The site on this target, a 4Fe-4S ferredoxin-type domain-containing protein from Eubacteriales, poses a problem of mixed chemistry. Its helices expose aliphatic side chains right beside charged and polar ones, and its N-terminal loop offers both aromatic rings and free backbone groups. A binder has to cover the greasy parts without stranding the polar ones. Every structure and every judgment of binding here comes from computational prediction, with nothing measured.

The target sequence is: MKNDFRGNCVYCGHCQPCPSEIDIATVNKYMDIARLTPEHVPPSIKSHYQNLLHRGDECIGCRSCEKRCPFGVPVIENMAEASRVFGMGGNKASAE

The starting design, an 82-residue minibinder, is: QHRIINLGGGMRIISYDIYRDYEDGFEVVTLFLKIDKGYIVKVMPYYKNDSLTIRTLSKNKEVKRFLNSDEFKRIVIEIIRQ

Co-folded model of the target and the binder:
Amino acid sequence: MKNDFRGNCVYCGHCQPCPSEIDIATVNKYMDIARLTPEHVPPSIKSHYQNLLHRGDECIGCRSCEKRCPFGVPVIENMAEASRVFGMGGNKASAE
Amino acid sequence: QHRIINLGGGMRIISYDIYRDYEDGFEVVTLFLKIDKGYIVKVMPYYKNDSLTIRTLSKNKEVKRFLNSDEFKRIVIEIIRQ
């Protein structure tokens, strides 16, 4: 079977475990959606992201996920970009 | 759902899995296609100004040509409408 997914998350979960417990596949999915319409990111996606237990700004850059990923997804970069697009986790206690 | 489609280059769709997300009236579709010669590809079709755009990161020239073909786009439209 030949996979043509280089650099592209397929939401398989093989990147886990993450020491910060980030749901990497879900964050990657929200980023894929945001990238379709970067001039108008759906507010519901931003809300879903802000309701995650652990968000992209909790990434410690350990690279374990990228070593496990068979498709070369730039996970650390994606977590940082998610923080820029959807917001930093500093509002976690006040995000209602 | 299986569809076998011969598109002039001998490449065909063997099967597909479809995932739909619905965000603020914006439907997002992700297709994982098994195509001829055992390739599995990810495509994200979406409408911009009523025009269908196919987003893929495939680096294989034959695969990219197939995914950009009018016949493939027509089939994607049928799949999305289901």

In the starting model, the binder lays a β-sheet across the site. Binder V28 rests on target I33, binder M44, Y46 and R55 surround target L36, and binder K42 reaches target F5, C9, Y11 and D32. At one end, the binder's acidic D21, E23 and D24 meet target K29 and S44. Each variant is made from the incumbent, the best design so far, and compared with it. All substitutions are in the binder.

Y39I/I40V is predicted to bind better and becomes the incumbent. Both positions lie on strand 4, alongside the target's N-terminus. Y39 lay against target K2, whereas I39 only grazes K2 and D4. V40 preserves what I40 did, touching target M1 and F5 and making backbone hydrogen bonds to K2 and D4. Both new residues are β-branched and suit a strand, but the contacts neither explain the gain nor assign it to one substitution.

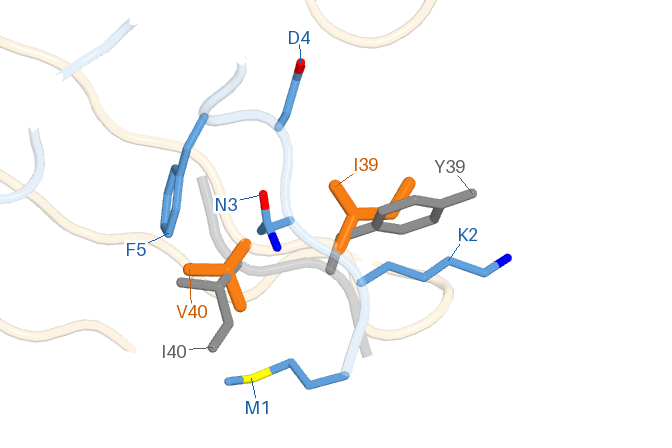
Y39I/I40V beside target M1, K2, N3, D4 and F5, with old side chains in gray, new ones in orange and target residues in blue. The close-ups each come from a single predicted structure, whose polar contacts are dashed; the text goes by what most predictions agree on, which may be fewer bonds.

K48Y ranks worse and is dropped. The lysine, on strand 4, just brushed target E39, while the tyrosine finds no stable partner, although binder R55 gains a contact with target R35. Losing a weak attraction to the glutamate could be the cost.

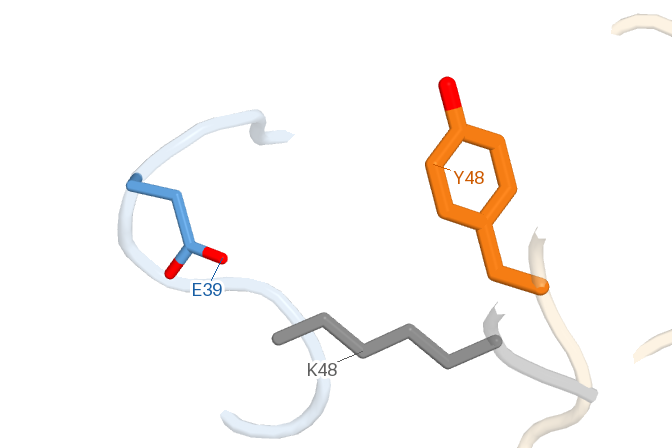
K48Y with target E39.

K48Y/L57R brings a large predicted loss. In the incumbent, binder L57 sits in a loop against target N8, but this variant cannot be placed reliably on the target, so its contacts cannot be read. The pair fares worse than K48Y alone, which suggests that the arginine adds to the damage in this particular background.

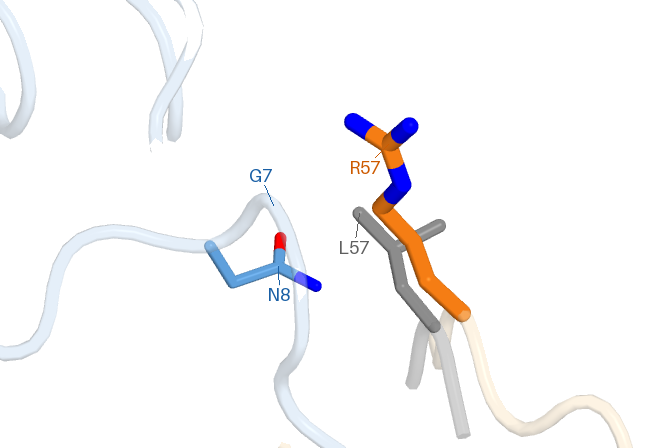
L57R with target G7 and N8.

T53V/L57R ranks about level with the incumbent, which stays. Position 53, on strand 5, has no steady contact as either residue. R57 keeps the leucine's contact with target N8 and adds a hydrogen bond to it, but also comes close to target R35, while binder R55 loses its own proximity to that positive charge. The favorable and unfavorable changes may simply cancel.

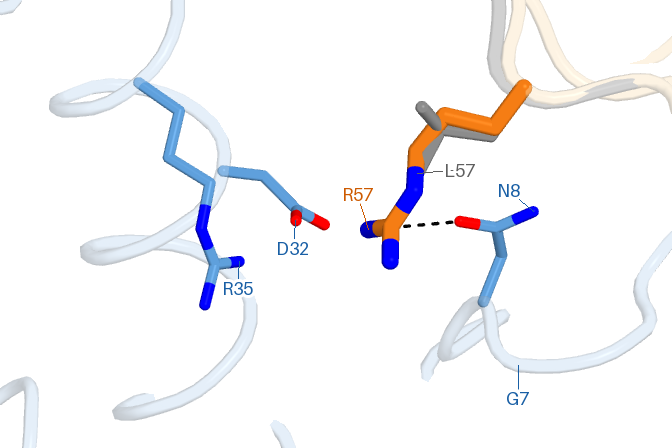
L57R with target G7, N8, D32 and R35.

V28I/V40T is predicted to bind far worse. Binder V28, on strand 3, was in contact with target I33, and V40 with target M1 and F5. No dependable complex emerges for the variant. An extra carbon could crowd the first site, or a hydroxyl could be unwelcome in the nonpolar second, and the result does not distinguish them.

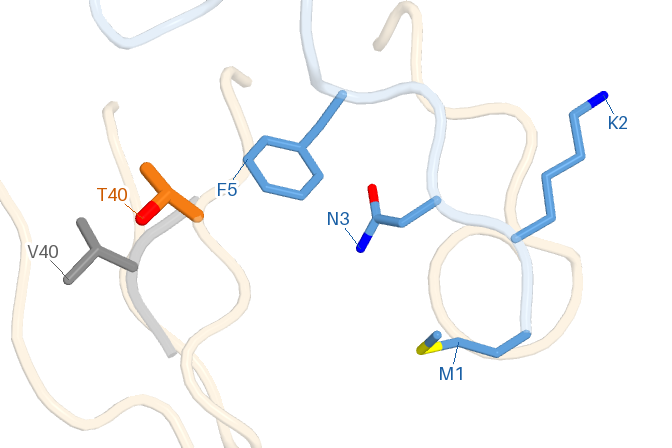
V40T with target M1, K2, N3 and F5.

With F32L/R55K comes another large predicted loss, again with the binding mode unresolved. Binder F32, on strand 3, covered target F5 and V10, and R55, on strand 5, lay against target L36 near R35. Both substitutions keep the general chemistry but shrink the side chain, so lost coverage at either place is a plausible cause.

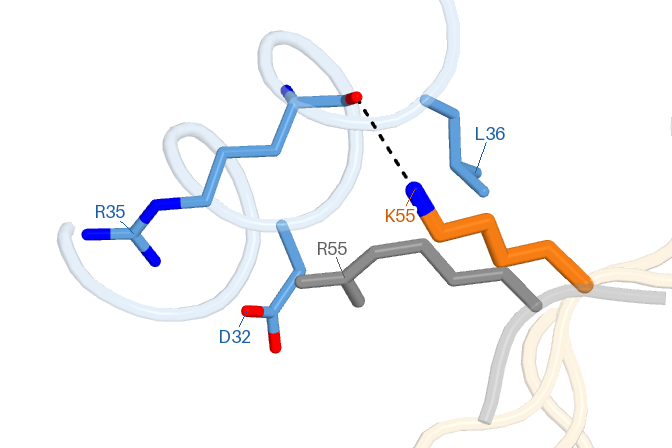
R55K with target D32, R35 and L36.

D24V ranks worse. This loop aspartate touched target P42 and hydrogen-bonded to both the side chain and backbone of target S44. Valine keeps only the bond made by its own backbone and settles against target Y30, I45 and H48. Binder E23 shifts too, leaving target S44 and I45 for K29, Y30 and H48, while binder F32 loses target F5. The new nonpolar contacts apparently do not repay the disrupted bonding around the serine.

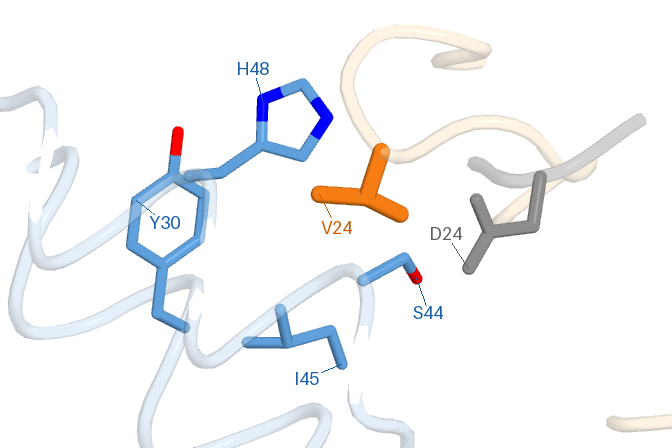
D24V with target Y30, S44, I45 and H48, the old binder superposed on the new pose.

E23L/N60K is predicted to bind much worse, and its position on the target is too uncertain to interpret. Binder E23 lay against target I33 and I45 while hydrogen-bonding to S44 and H48, and leucine cannot do the polar half of that job. N60, in another loop, only skimmed target D4. The glutamate had more to lose, but neither substitution is tested alone.

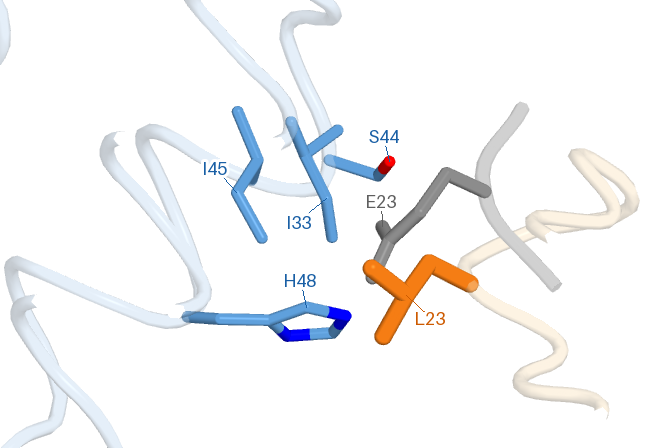
E23L with target I33, S44, I45 and H48, the variant superposed on the earlier design's pose.

I35T/L57R yields a large predicted gain and takes over as the incumbent. Position 35, on strand 3, has no steady target contact before or after, and R57 gives up the leucine's contact with target N8 to graze R6. The notable changes lie on strand 2. Binder D17 replaces D21 in the salt bridge to target K29, and binder Y19 now rests on target I33 and hydrogen-bonds to S44, as binder E23 leaves S44 and I45. This reseating may underlie the gain. L57R has not helped in its other pairings, but I35T is never tried alone, so the credit belongs to the pair.

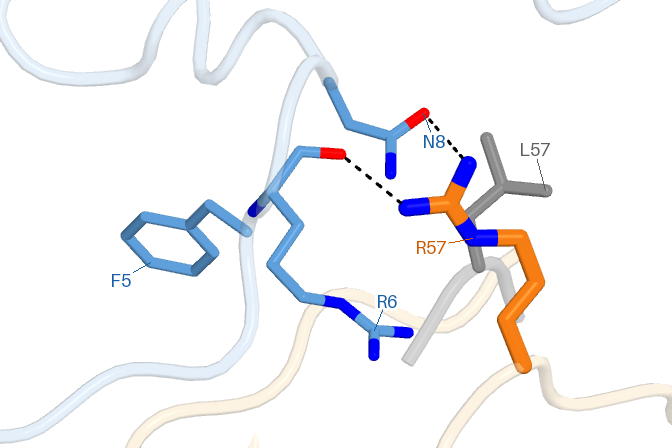
L57R with target F5, R6 and N8.

Y19I ranks far worse. In the incumbent, the tyrosine lies against target I33, I45 and H48 and hydrogen-bonds to S44 and the backbone of I45. Isoleucine keeps none of this and ends up against target Y11. Binder D17 loses target K29, and binder D21 and E23 return to their earlier partners. Hydrophobicity alone seems insufficient without the ring's reach and its hydroxyl.

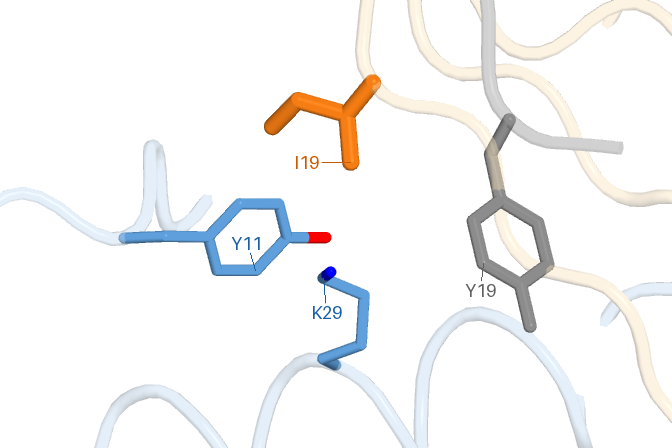
Y19I with target Y11 and K29, the old binder superposed on the new pose.

K37D leaves the ranking essentially unchanged and is not kept. Either residue in this loop makes only glancing contact with target K2. Reversing a charge near a lysine might be expected to help, but the position is probably too peripheral to matter.

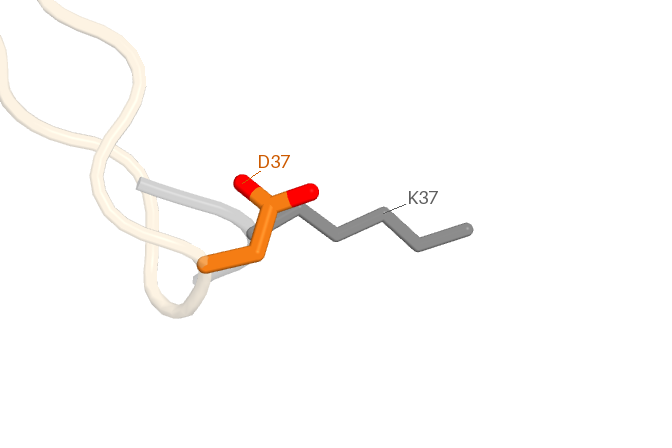
K37D, with no target residue close enough to be drawn.

R57W is predicted to bind worse. Where the arginine merely brushed target R6, the tryptophan lies against target N8 and hydrogen-bonds to it. Binder R55 gains target L36, but binder F32, M44 and Y46 lose contact with target F5, I33 and T37, respectively. The bulky ring may win its local contact at the expense of the sheet's fit.

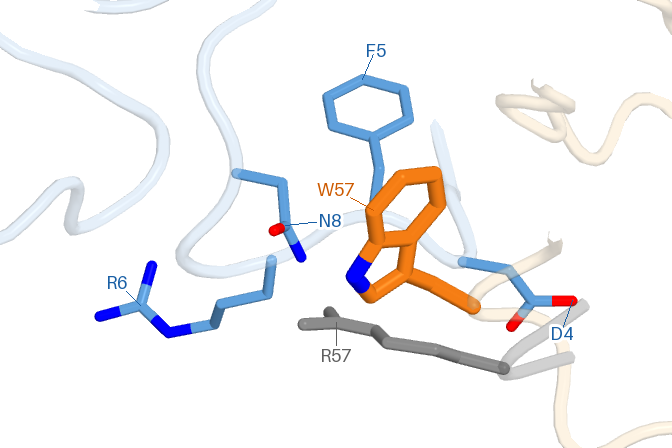
R57W with target D4, F5, R6 and N8.

For Y19D, the predicted loss is large. The aspartate forms a salt bridge with target K29 but abandons the tyrosine's contacts with target I33, S44, I45 and H48. As with isoleucine, binder D17 loses K29, and binder D21 and E23 revert to their old partners. A charge pair appears to be a poor exchange for a ring covering the helical patch.

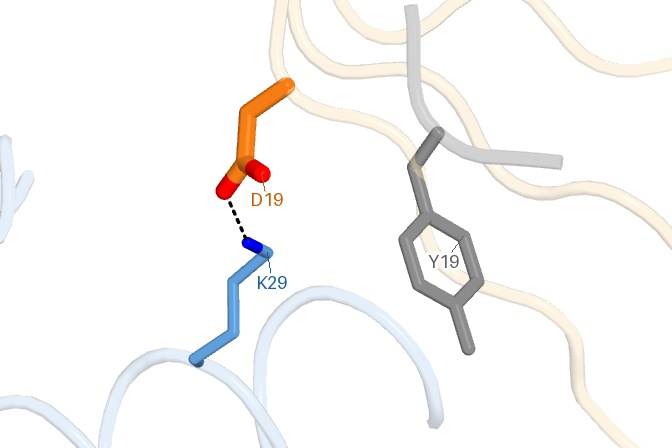
Y19D with target K29, the old binder superposed on the new pose.

Y19E also ranks far worse, and it gives no trustworthy placement. Glutamate reaches farther than aspartate but still offers no broad face to target I33 and I45. Together, the three replacements suggest that this arrangement depends on the tyrosine's size and shape.

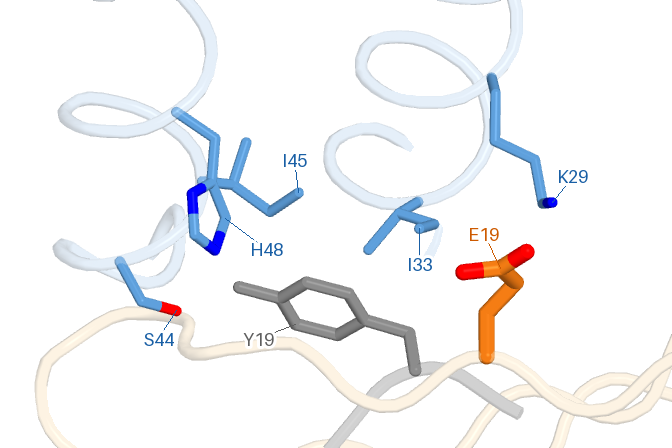
Y19E with target K29, I33, S44, I45 and H48, the variant superposed on the earlier design's pose.

P45A is predicted to bind better and is carried forward. Neither residue has a steady target contact, so the effect is presumably indirect: proline lacks a backbone NH and constrains a strand, and alanine may let strand 4 relax. Binder D24 trades its hydrogen bond with target H40 for bonds to S44, and binder F26 comes onto target I45. Binder Y19 loses its bond to S44 and its packing against H48, so those particular contacts seem dispensable.

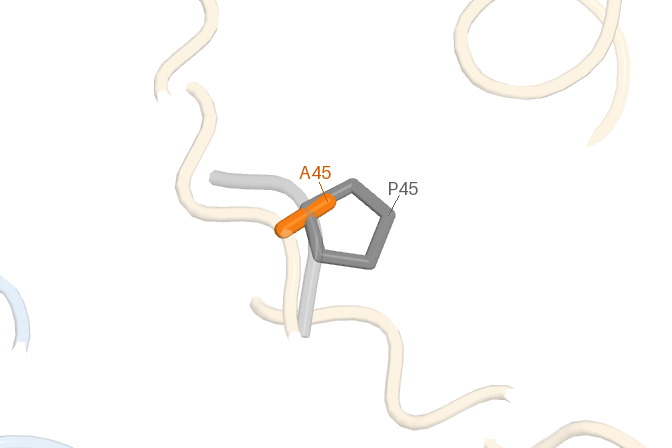
P45A, with no target residue near enough to be shown.

Y46M ranks better and becomes the incumbent. The methionine, on strand 4, touches target L36 and T37 just as the tyrosine did, and its flexible side chain may fit them more comfortably. Binder K59 gains a backbone hydrogen bond to target D4, while binder I39 loses target N3, and V40 loses M1 and its backbone pairing with K2. The contacts alone do not show why the balance is favorable.

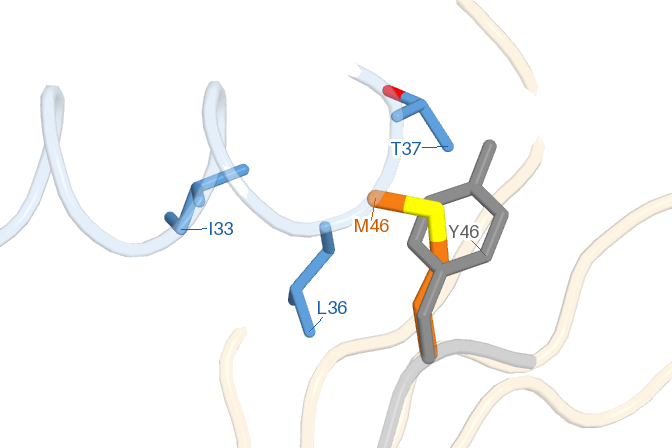
Y46M with target I33, L36 and T37.

This is the best design of the run. It carries I35T/Y39I/I40V/P45A/Y46M/L57R, ranks far better than the start, and has a confidently predicted interface.

Its sequence is: QHRIINLGGGMRIISYDIYRDYEDGFEVVTLFLKTDKGIVVKVMAMYKNDSLTIRTRSKNKEVKRFLNSDEFKRIVIEIIRQ

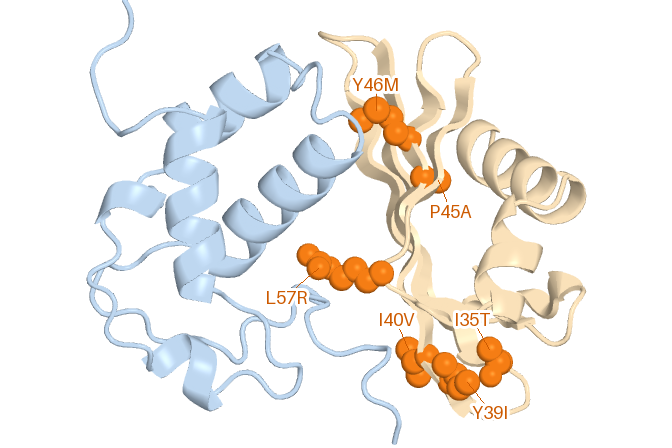
The whole final complex, with the target in pale blue, the binder in pale orange and the side chains that differ from the start as orange spheres.

The predictions favor a binder that covers target I33, L36 and I45 with well-fitted side chains. Tyrosine at binder position 19 has the clearest support, with F26 and V28 beside it and methionines at 44 and 46 over target L36. Toward the target's N-terminus, binder F32 and V40 cover F5, and binder K42 combines a salt bridge to target D32 with hydrogen bonds to C9 and Y11, though K42 is never varied. Around these, the models favor polar partners: binder D17 for target K29, binder D21 and D24 for target S44, and binder S58 and the K59 backbone for target D4. Away from direct contact, alanine is preferred to proline at binder position 45.

The predictions argue against aliphatic or acidic replacements at binder position 19, valine at 24, tyrosine at 48 and tryptophan at 57. Changes at binder positions 23, 28, 32 and 55, or threonine at 40, also call for caution, although those losses come only from paired substitutions. A new local contact is favored only if the rest of the sheet stays well seated.